The binder covers a strand-built face of a DUF4279 domain-containing protein from Hymenobacter, together with a neighbouring loop and the end of the target chain. This surface mixes aromatic, aliphatic and charged side chains. All structures and binding effects described here are inferred by computation, not observed.

Target sequence: MRNNHVEVSLEIRDFDDISLEELSAILGMQPSKVYRKGEKVSSNFAIKSPINRWLIHAYADQKLLPDFEEQMDTLLAIVKARQEAFISLCHRYTCEIKCAVHVYFRNGESIPSVHLESRHRDLLHLLRAEFDVDIYCFSKQPSKLRG

Starting binder: DDEGNQAPLVVEYDPATDSYTIKQVNGKDVELEFERGASDAKIRQLLRMLLIGVPGLSTDDARIIAAGIVKQLNKIR

Structure prediction before any mutation:
């Protein structure tokens, strides 16, 4: 049985003049996930990433997924620890905070809330970050894609 | 050996319904039907919903893979 949850991440993308490793060195931290231009995205598909992407998952060190506000506060803390570097990179390249909402109708839980407090809006403004929400609703019937 | 678009994409067109069905991606059965005039954005959205159900694929993986599949599809249609 799966629980309703959210996954929040920060992504910096479209950098061609520095490597993924150089971006990590500038920030002084390791990413949760990277996509390297020209490399396969998954072993199951031949599709290659057309661009470099550098991601932090707001839940990388946790087995339990906290709520949306707590994950945004995690990103806020990460950015504040390296604020000048994040501003520089995010203003130079494309920066996005992404929220994926997973809803399982059988589990009896309320739908996860997505609420931006004033401090979270300030973070988006500081970074000039785009904000994206994807909502995935799973039915009681399995998908045909399970092959 | 190409730039990420060599994966076999099996697509059928049904003139009776004026629709396409993606039958296979990399040899895996998919069965995603859409009208001939469906937008790239709509097809990407439908693909992401199916892809997120694949064990081991993240939502980030699904977004990139869906975009790649639509690019390949547009070479056919």

Each variant mutates the incumbent, the best binder so far, and is compared with it.

## Variant 1: position 61

The mutation p.Asp61His replaces a second-helix aspartate that hydrogen-bonds to target Tyr35 through both backbone and side chain and rests against target Val41. Predicted affinity falls sharply, and the starting design stays. No reliable binding pose emerges, so the histidine's contacts are unknown; its ring may be too bulky for this site.

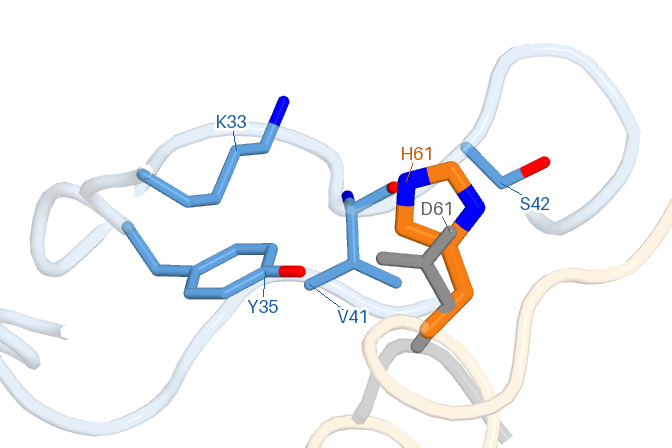
p.Asp61His near target Lys33, Tyr35, Val41 and Ser42, with the old side chain gray, the new one orange and target residues blue. In every panel, a dashed line is a polar contact in that particular model; the text follows the consensus of the predictions, so the two can differ.

## Variant 2: positions 2, 3 and 28

The mutations p.Asp2Gly, p.Glu3Ala and p.Lys28Leu all lie in loops. Asp2 has no lasting contact, Glu3 grazes target Lys48, and Lys28 leans on target Asn44. Predicted affinity is essentially unchanged, and the incumbent stands. Gly2 and Ala3 stay clear of the target while Leu28 meets target Phe45, perhaps trading one peripheral contact for another.

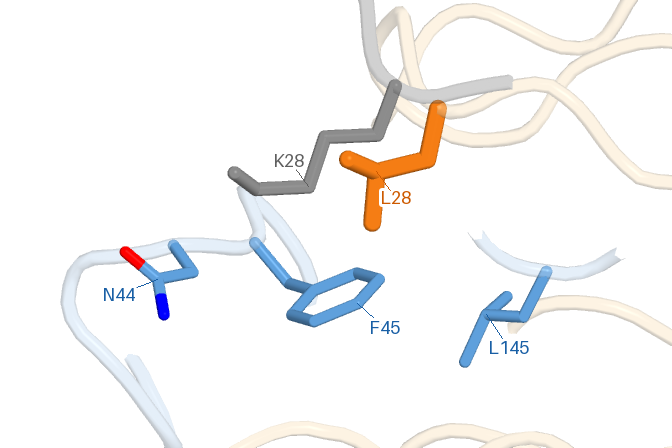
p.Lys28Leu with target Asn44, Phe45 and Leu145.

## Variant 3: positions 45, 48 and 59

This variant combines p.Gln45His and p.Arg48Glu in the first helix with p.Thr59Val in the second. Gln45 has no stable partner, Arg48 forms a salt bridge with target Asp134, and Thr59 contacts target Ala100 and Tyr136. The set is predicted to strengthen binding and becomes the incumbent.

His45 hydrogen-bonds to the target's Ile135 backbone and lies against its Tyr136. Glu48 also touches and hydrogen-bonds to that tyrosine, while Val59 keeps the Ala100 contact. Fuller engagement of Tyr136 may outweigh placing Glu48 near the like-charged Asp134 and losing binder Arg63's salt bridge to target Asp132.

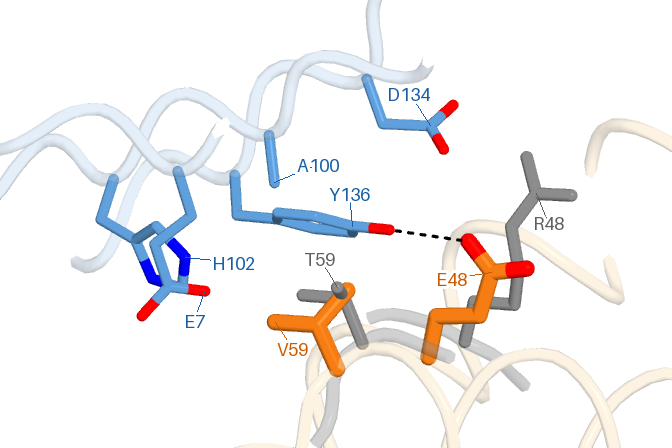
p.Thr59Val and p.Arg48Glu with target Glu7, Ala100, His102, Asp134 and Tyr136.

## Variant 4: positions 48 and 59

The reversions p.Glu48Arg and p.Val59Thr remove the glutamate on target Tyr136 and the valine on target Ala100. The predicted effect is negative, so both are discarded. Arg48 regains target Asp134 and retains the tyrosine contacts, Thr59 hydrogen-bonds to target Glu7, and binder Arg63 pairs with target Glu96. These extra polar pairs may not repay the cost of shedding water. At least one of Glu48 and Val59 therefore appears useful.

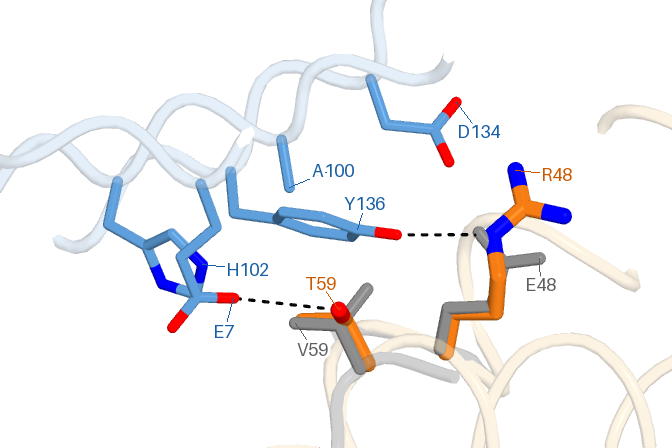
p.Val59Thr and p.Glu48Arg with target Glu7, Ala100, His102, Asp134 and Tyr136.

## Variant 5: positions 17, 69 and 72

Here p.Thr17Ser alters a loop residue with no regular contact, while p.Ile69Met and p.Gln72Asn alter second-helix residues that skim target Ile47. The predicted effect is neutral, and none is kept. Ser17 and Asn72 remain uninvolved or marginal. Met69 reaches target Phe45 as binder Val25 leaves it, possibly an even exchange.

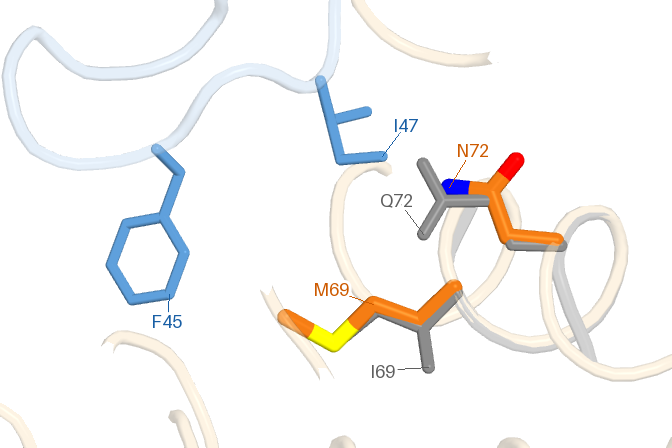
p.Ile69Met and p.Gln72Asn with target Phe45 and Ile47.

## Variant 6: positions 57 and 64

The mutations are p.Leu57Asn, in a loop brushing target Ser42 and Phe45, and p.Ile64Thr, at a second-helix site against target Tyr35, Val41 and Arg53. They are predicted to weaken binding greatly and are dropped. Asn57 only grazes target Asn44. Thr64 still meets Tyr35 and Val41, adds target Ser49 and hydrogen-bonds to Arg53, but binder Asp60 loses target Leu55 and Lys98. Replacing two hydrophobic side chains with polar ones probably costs more than the new bond returns.

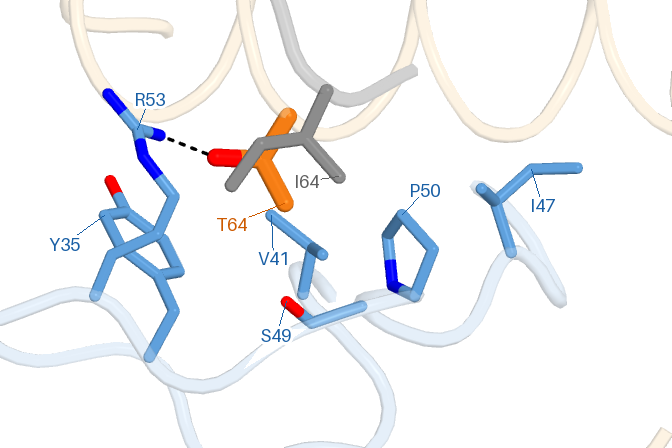
p.Ile64Thr with target Tyr35, Val41, Ile47, Ser49, Pro50 and Arg53.

## Variant 7: positions 8, 35 and 45

Two residues without persistent contacts change through p.Pro8Asn and p.Glu35Lys, while p.His45Gln removes the histidine engaging target Ile135 and Tyr136. Predicted affinity falls, and the incumbent is retained. Asn8 and Lys35 find no partner, Gln45 merely brushes Ile135, and binder Ile64 loses target Arg53. Losing the histidine's hydrogen bond and ring contact is a likely cause, though it is not isolated.

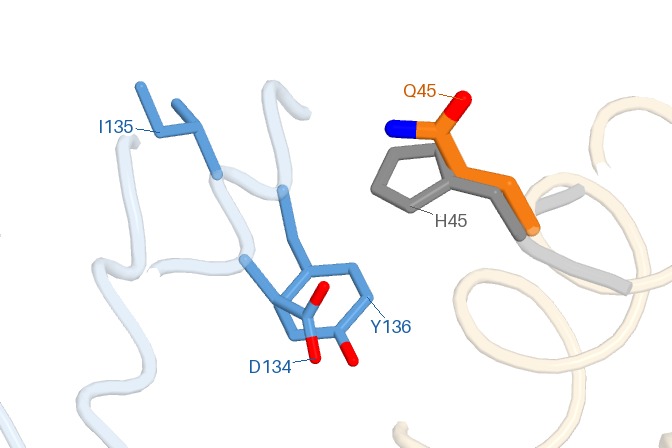
p.His45Gln with target Asp134, Ile135 and Tyr136.

## Variant 8: position 55

The single mutation p.Pro55His replaces a first-helix proline that has no sustained target contact. Predicted affinity rises, making this the incumbent. His55 settles against target Phe45, and this ring-to-ring contact plausibly explains the gain, even though binder Asp60 loses target Leu55 and Lys98. Removing proline may also relax the local backbone.

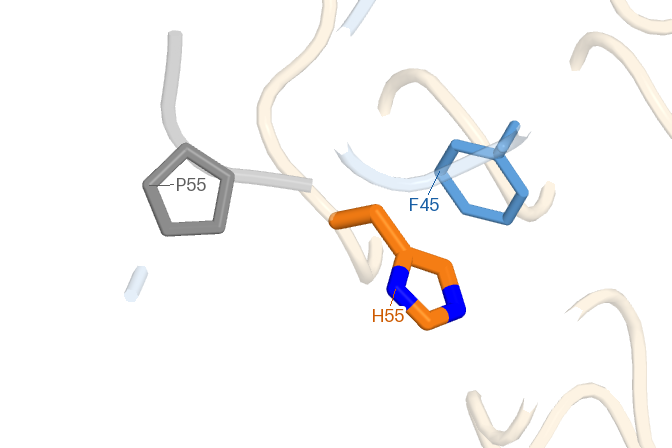
p.Pro55His with target Phe45, the old binder laid onto the new pose.

## Variant 9: positions 7, 26 and 54

This variant carries p.Ala7Ile, p.Asn26Leu and p.Val54Leu. Loop residue Ala7 touches target Ile47, Asn26 skims target Asn44 through Ala46, and helical Val54 lacks a stable contact. Predicted affinity holds level, so the incumbent remains. Ile7 keeps Ile47, Leu26 covers target Phe45, and Leu54 reaches target Pro142 and Ser143. Binder Val25 and Lys28 leave Phe45, which may offset these and other new contacts.

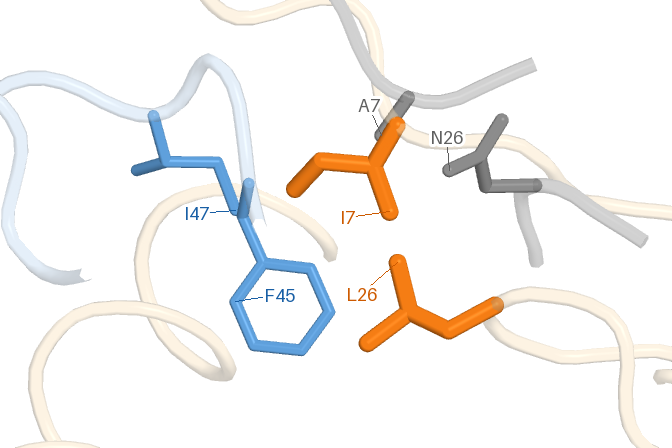
p.Asn26Leu and p.Ala7Ile with target Phe45 and Ile47, the old binder laid onto the new pose.

## Variant 10: positions 48 and 53

In the first helix, p.Glu48Gln neutralizes the residue bonded to target Tyr136 near Asp134, and p.Gly53Ala enlarges one that grazes target Phe138. No appreciable change in binding is predicted, and neither is adopted. Gln48 preserves the tyrosine contacts, and Ala53 rests on Phe138. The like-charge approach that disappears was apparently no great burden.

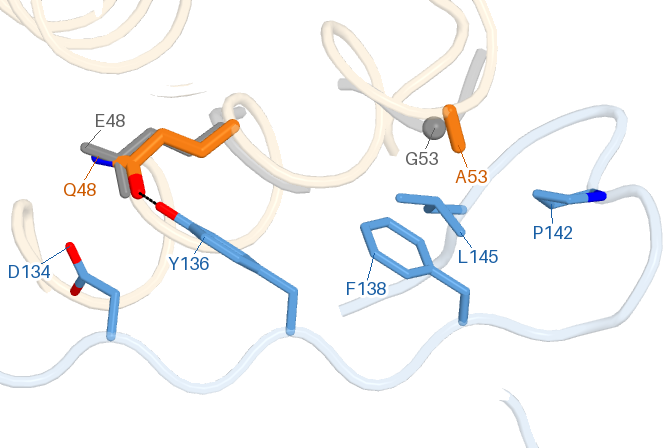
p.Glu48Gln and p.Gly53Ala with target Asp134, Tyr136, Phe138, Pro142 and Leu145.

## Variant 11: positions 6, 57 and 61

The mutations p.Gln6Asp and p.Leu57Phe change loop residues touching target Ile47 and Phe45, respectively, and p.Asp61Thr changes the partner of target Tyr35 and Val41. The predicted effect is neutral, leaving the incumbent in place. Asp6 only skims target Ala46, Phe57 contacts target Ser42 and Phe45, and Thr61 reproduces the aspartate's interactions. Compact size and hydrogen bonding may thus matter more than charge at position 61.

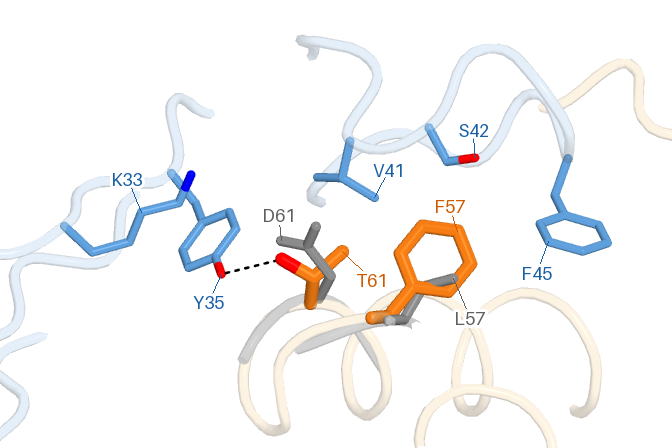
p.Asp61Thr and p.Leu57Phe with target Lys33, Tyr35, Val41, Ser42 and Phe45.

## Variant 12: position 53

Now p.Gly53Ala is tried alone, at the glycine bordering target Phe138. Predicted affinity stays about the same, and glycine is kept. The added methyl again meets Phe138, and binder Asn26 bonds to the target's Ala46 backbone, but both additions seem too minor to matter.

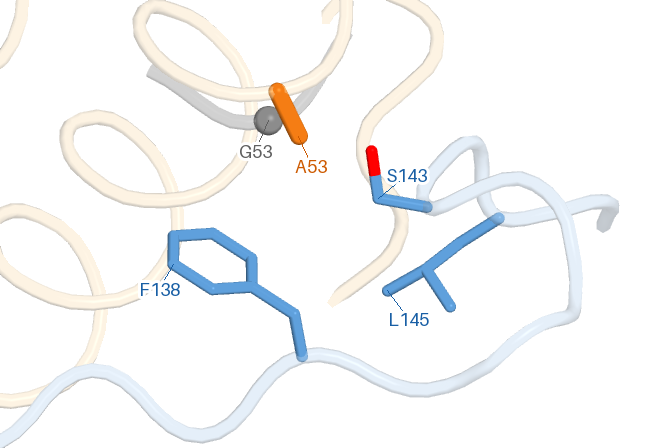
p.Gly53Ala with target Phe138, Ser143 and Leu145.

## Variant 13: positions 57, 60 and 64

This set comprises p.Leu57Arg, p.Asp60Ser and p.Ile64His. Leu57 lies on target Phe45, Asp60 touches target Tyr35 and hydrogen-bonds to target His57, and Ile64 contacts target Tyr35, Val41 and Arg53. The predicted effect is strongly negative, and the set is discarded.

Arg57, Ser60 and His64 hydrogen-bond to target Ser42, Tyr35 and Arg53, respectively. However, binder Lys28 and His55 lose target Phe45, and binder Val59 loses target Tyr136. As in variant 6, polar bonds seem a poor substitute for hydrophobic packing, although no single mutation can be blamed.

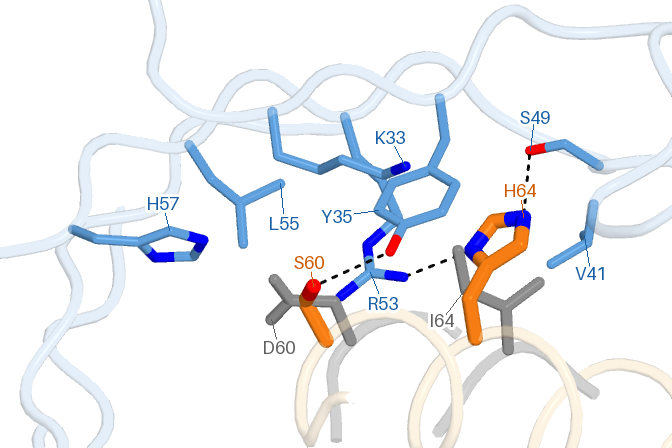
p.Ile64His and p.Asp60Ser with target Lys33, Tyr35, Val41, Ser49, Arg53, Leu55 and His57.

## Variant 14: positions 8 and 25

Here p.Pro8Asn, at a loop position without steady contacts, joins p.Val25Leu, at a strand position against target Phe45. The pair is predicted to strengthen binding and becomes the incumbent. Local contacts do not explain this: Asn8 has no partner, Leu25 only grazes Phe45, and binder Lys28 loses its contacts there. Elsewhere, binder Glu31 forms backbone-to-backbone hydrogen bonds with target Ser143 and Leu145, and binder Asn5 bonds to the target's Lys48 backbone. A shift in pose that permits strand pairing may be responsible.

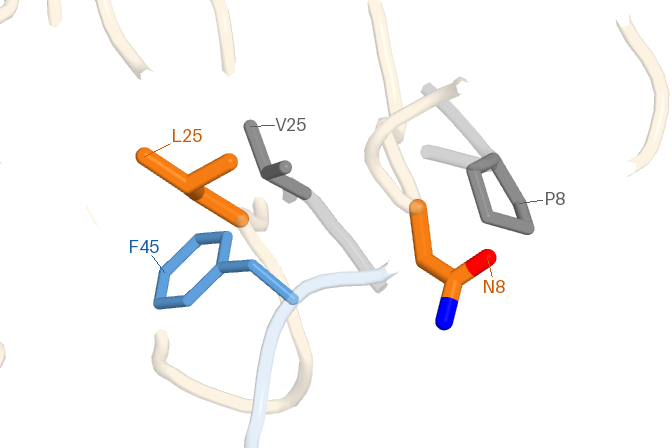
p.Val25Leu and p.Pro8Asn with target Phe45, the old binder laid onto the new pose.

## Variant 15: positions 25, 29 and 46

The mutations are p.Leu25Phe, p.Asp29Pro and p.Leu46Phe. Leu25 and Asp29 lightly touch target Phe45 and Ser143, respectively, while first-helix Leu46 supports target Leu145, Arg146 and Gly147. Predicted affinity falls, and none is carried forward. Phe25 gains packing against target Phe45 and Ile47, but Pro29 has no partner and Phe46 retains only Leu145. Binder Glu31 loses its backbone bonds, suggesting that the target's tail is dislodged.

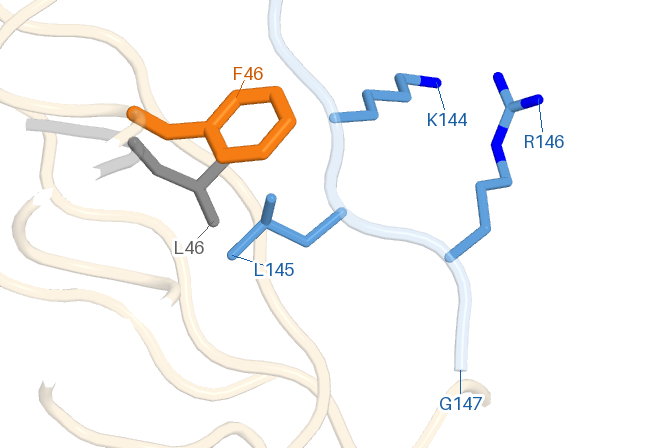
p.Leu46Phe with target Lys144, Leu145, Arg146 and Gly147.

## Variant 16: position 68

The mutation p.Gly68Tyr puts a large ring at a second-helix glycine just within reach of target Ile47. It is predicted to weaken binding severely and is rejected. Tyr68 does contact Ile47, but binder Asn26 and Leu25 rearrange on that target loop, and binder Glu31 loses its bond to target Ser143. The ring probably wedges the partners out of their preferred fit.

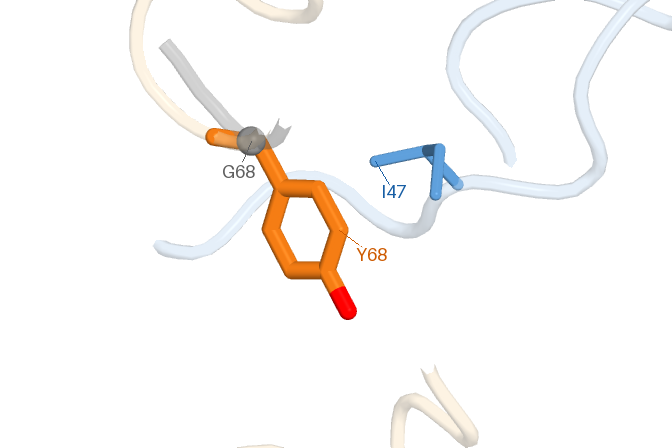
p.Gly68Tyr with target Ile47.

## Variant 17: positions 31, 46 and 54

The mutations p.Glu31Val, p.Leu46Val and p.Val54Leu all face the target's tail. Glu31 pairs with its backbone, Leu46 contacts its Leu145 through Gly147, and Val54 touches its Pro142 and Ser143. Predicted affinity falls steeply, so the incumbent stands. Val31 touches only Pro142, Val46 only Leu145, and Leu54 nothing consistently. Binder Glu33 also loses its backbone bond to target Gly147, so disrupted strand pairing is again a likely cause.

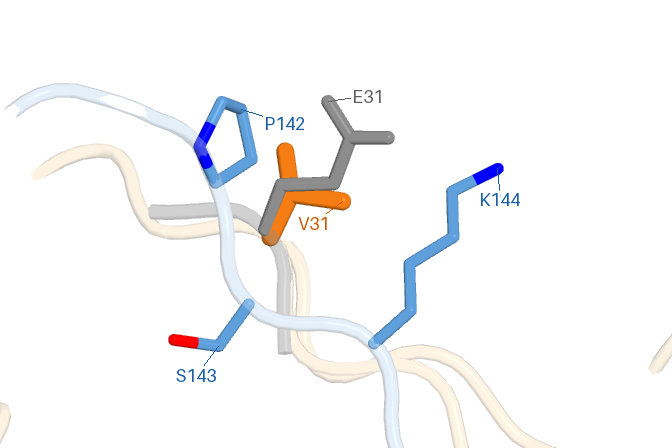
p.Glu31Val with target Pro142, Ser143 and Lys144.

## Variant 18: position 6

The mutation p.Gln6Asn shortens a loop residue that skims target Ala46 and Ile47. The predicted effect is negligible, and glutamine stays. Asn6 makes the same faint contacts, consistent with a peripheral position.

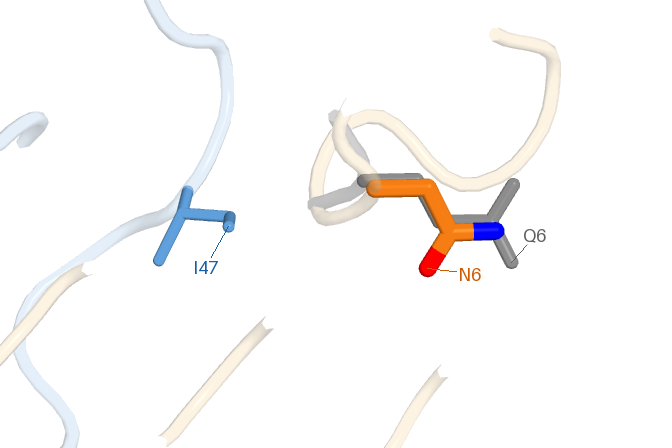
p.Gln6Asn with target Ile47.

## The resulting design

The best design is variant 14, which carries p.Pro8Asn, p.Val25Leu, p.Gln45His, p.Arg48Glu, p.Pro55His and p.Thr59Val. Its interface is modelled with confidence, and its predicted binding is far stronger than that of the starting design.

Final binder: DDEGNQANLVVEYDPATDSYTIKQLNGKDVELEFERGASDAKIRHLLEMLLIGVHGLSVDDARIIAAGIVKQLNKIR

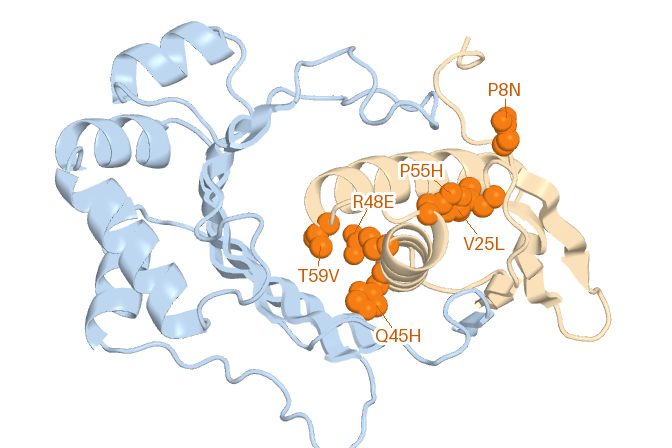
The final complex, with the target pale blue, the binder pale orange and side chains that differ from the start as orange spheres.

The predictions favor covering the target's exposed aromatic residues. Target Tyr136 is met by binder His45, a hydrogen-bonding Glu or Gln at 48, and hydrophobic Met49, Ile52 and Val59. Target Phe45 is covered by the His55 ring and nonpolar Leu51, Leu57 and Ile65. Around target Tyr35 and Val41, the models prefer a compact hydrogen-bonding Asp or Thr at binder position 61 and hydrophobic Ile64. They also favor pairing the target's tail with the backbone of binder Glu31 and Glu33, supported by Leu46.

The predictions argue against bulky rings at binder positions 61 and 68, polar replacements at 57 and 64 together, and combinations that loosen the tail. Extra salt bridges or hydrogen bonds bring no predicted benefit here when they come at the expense of packing.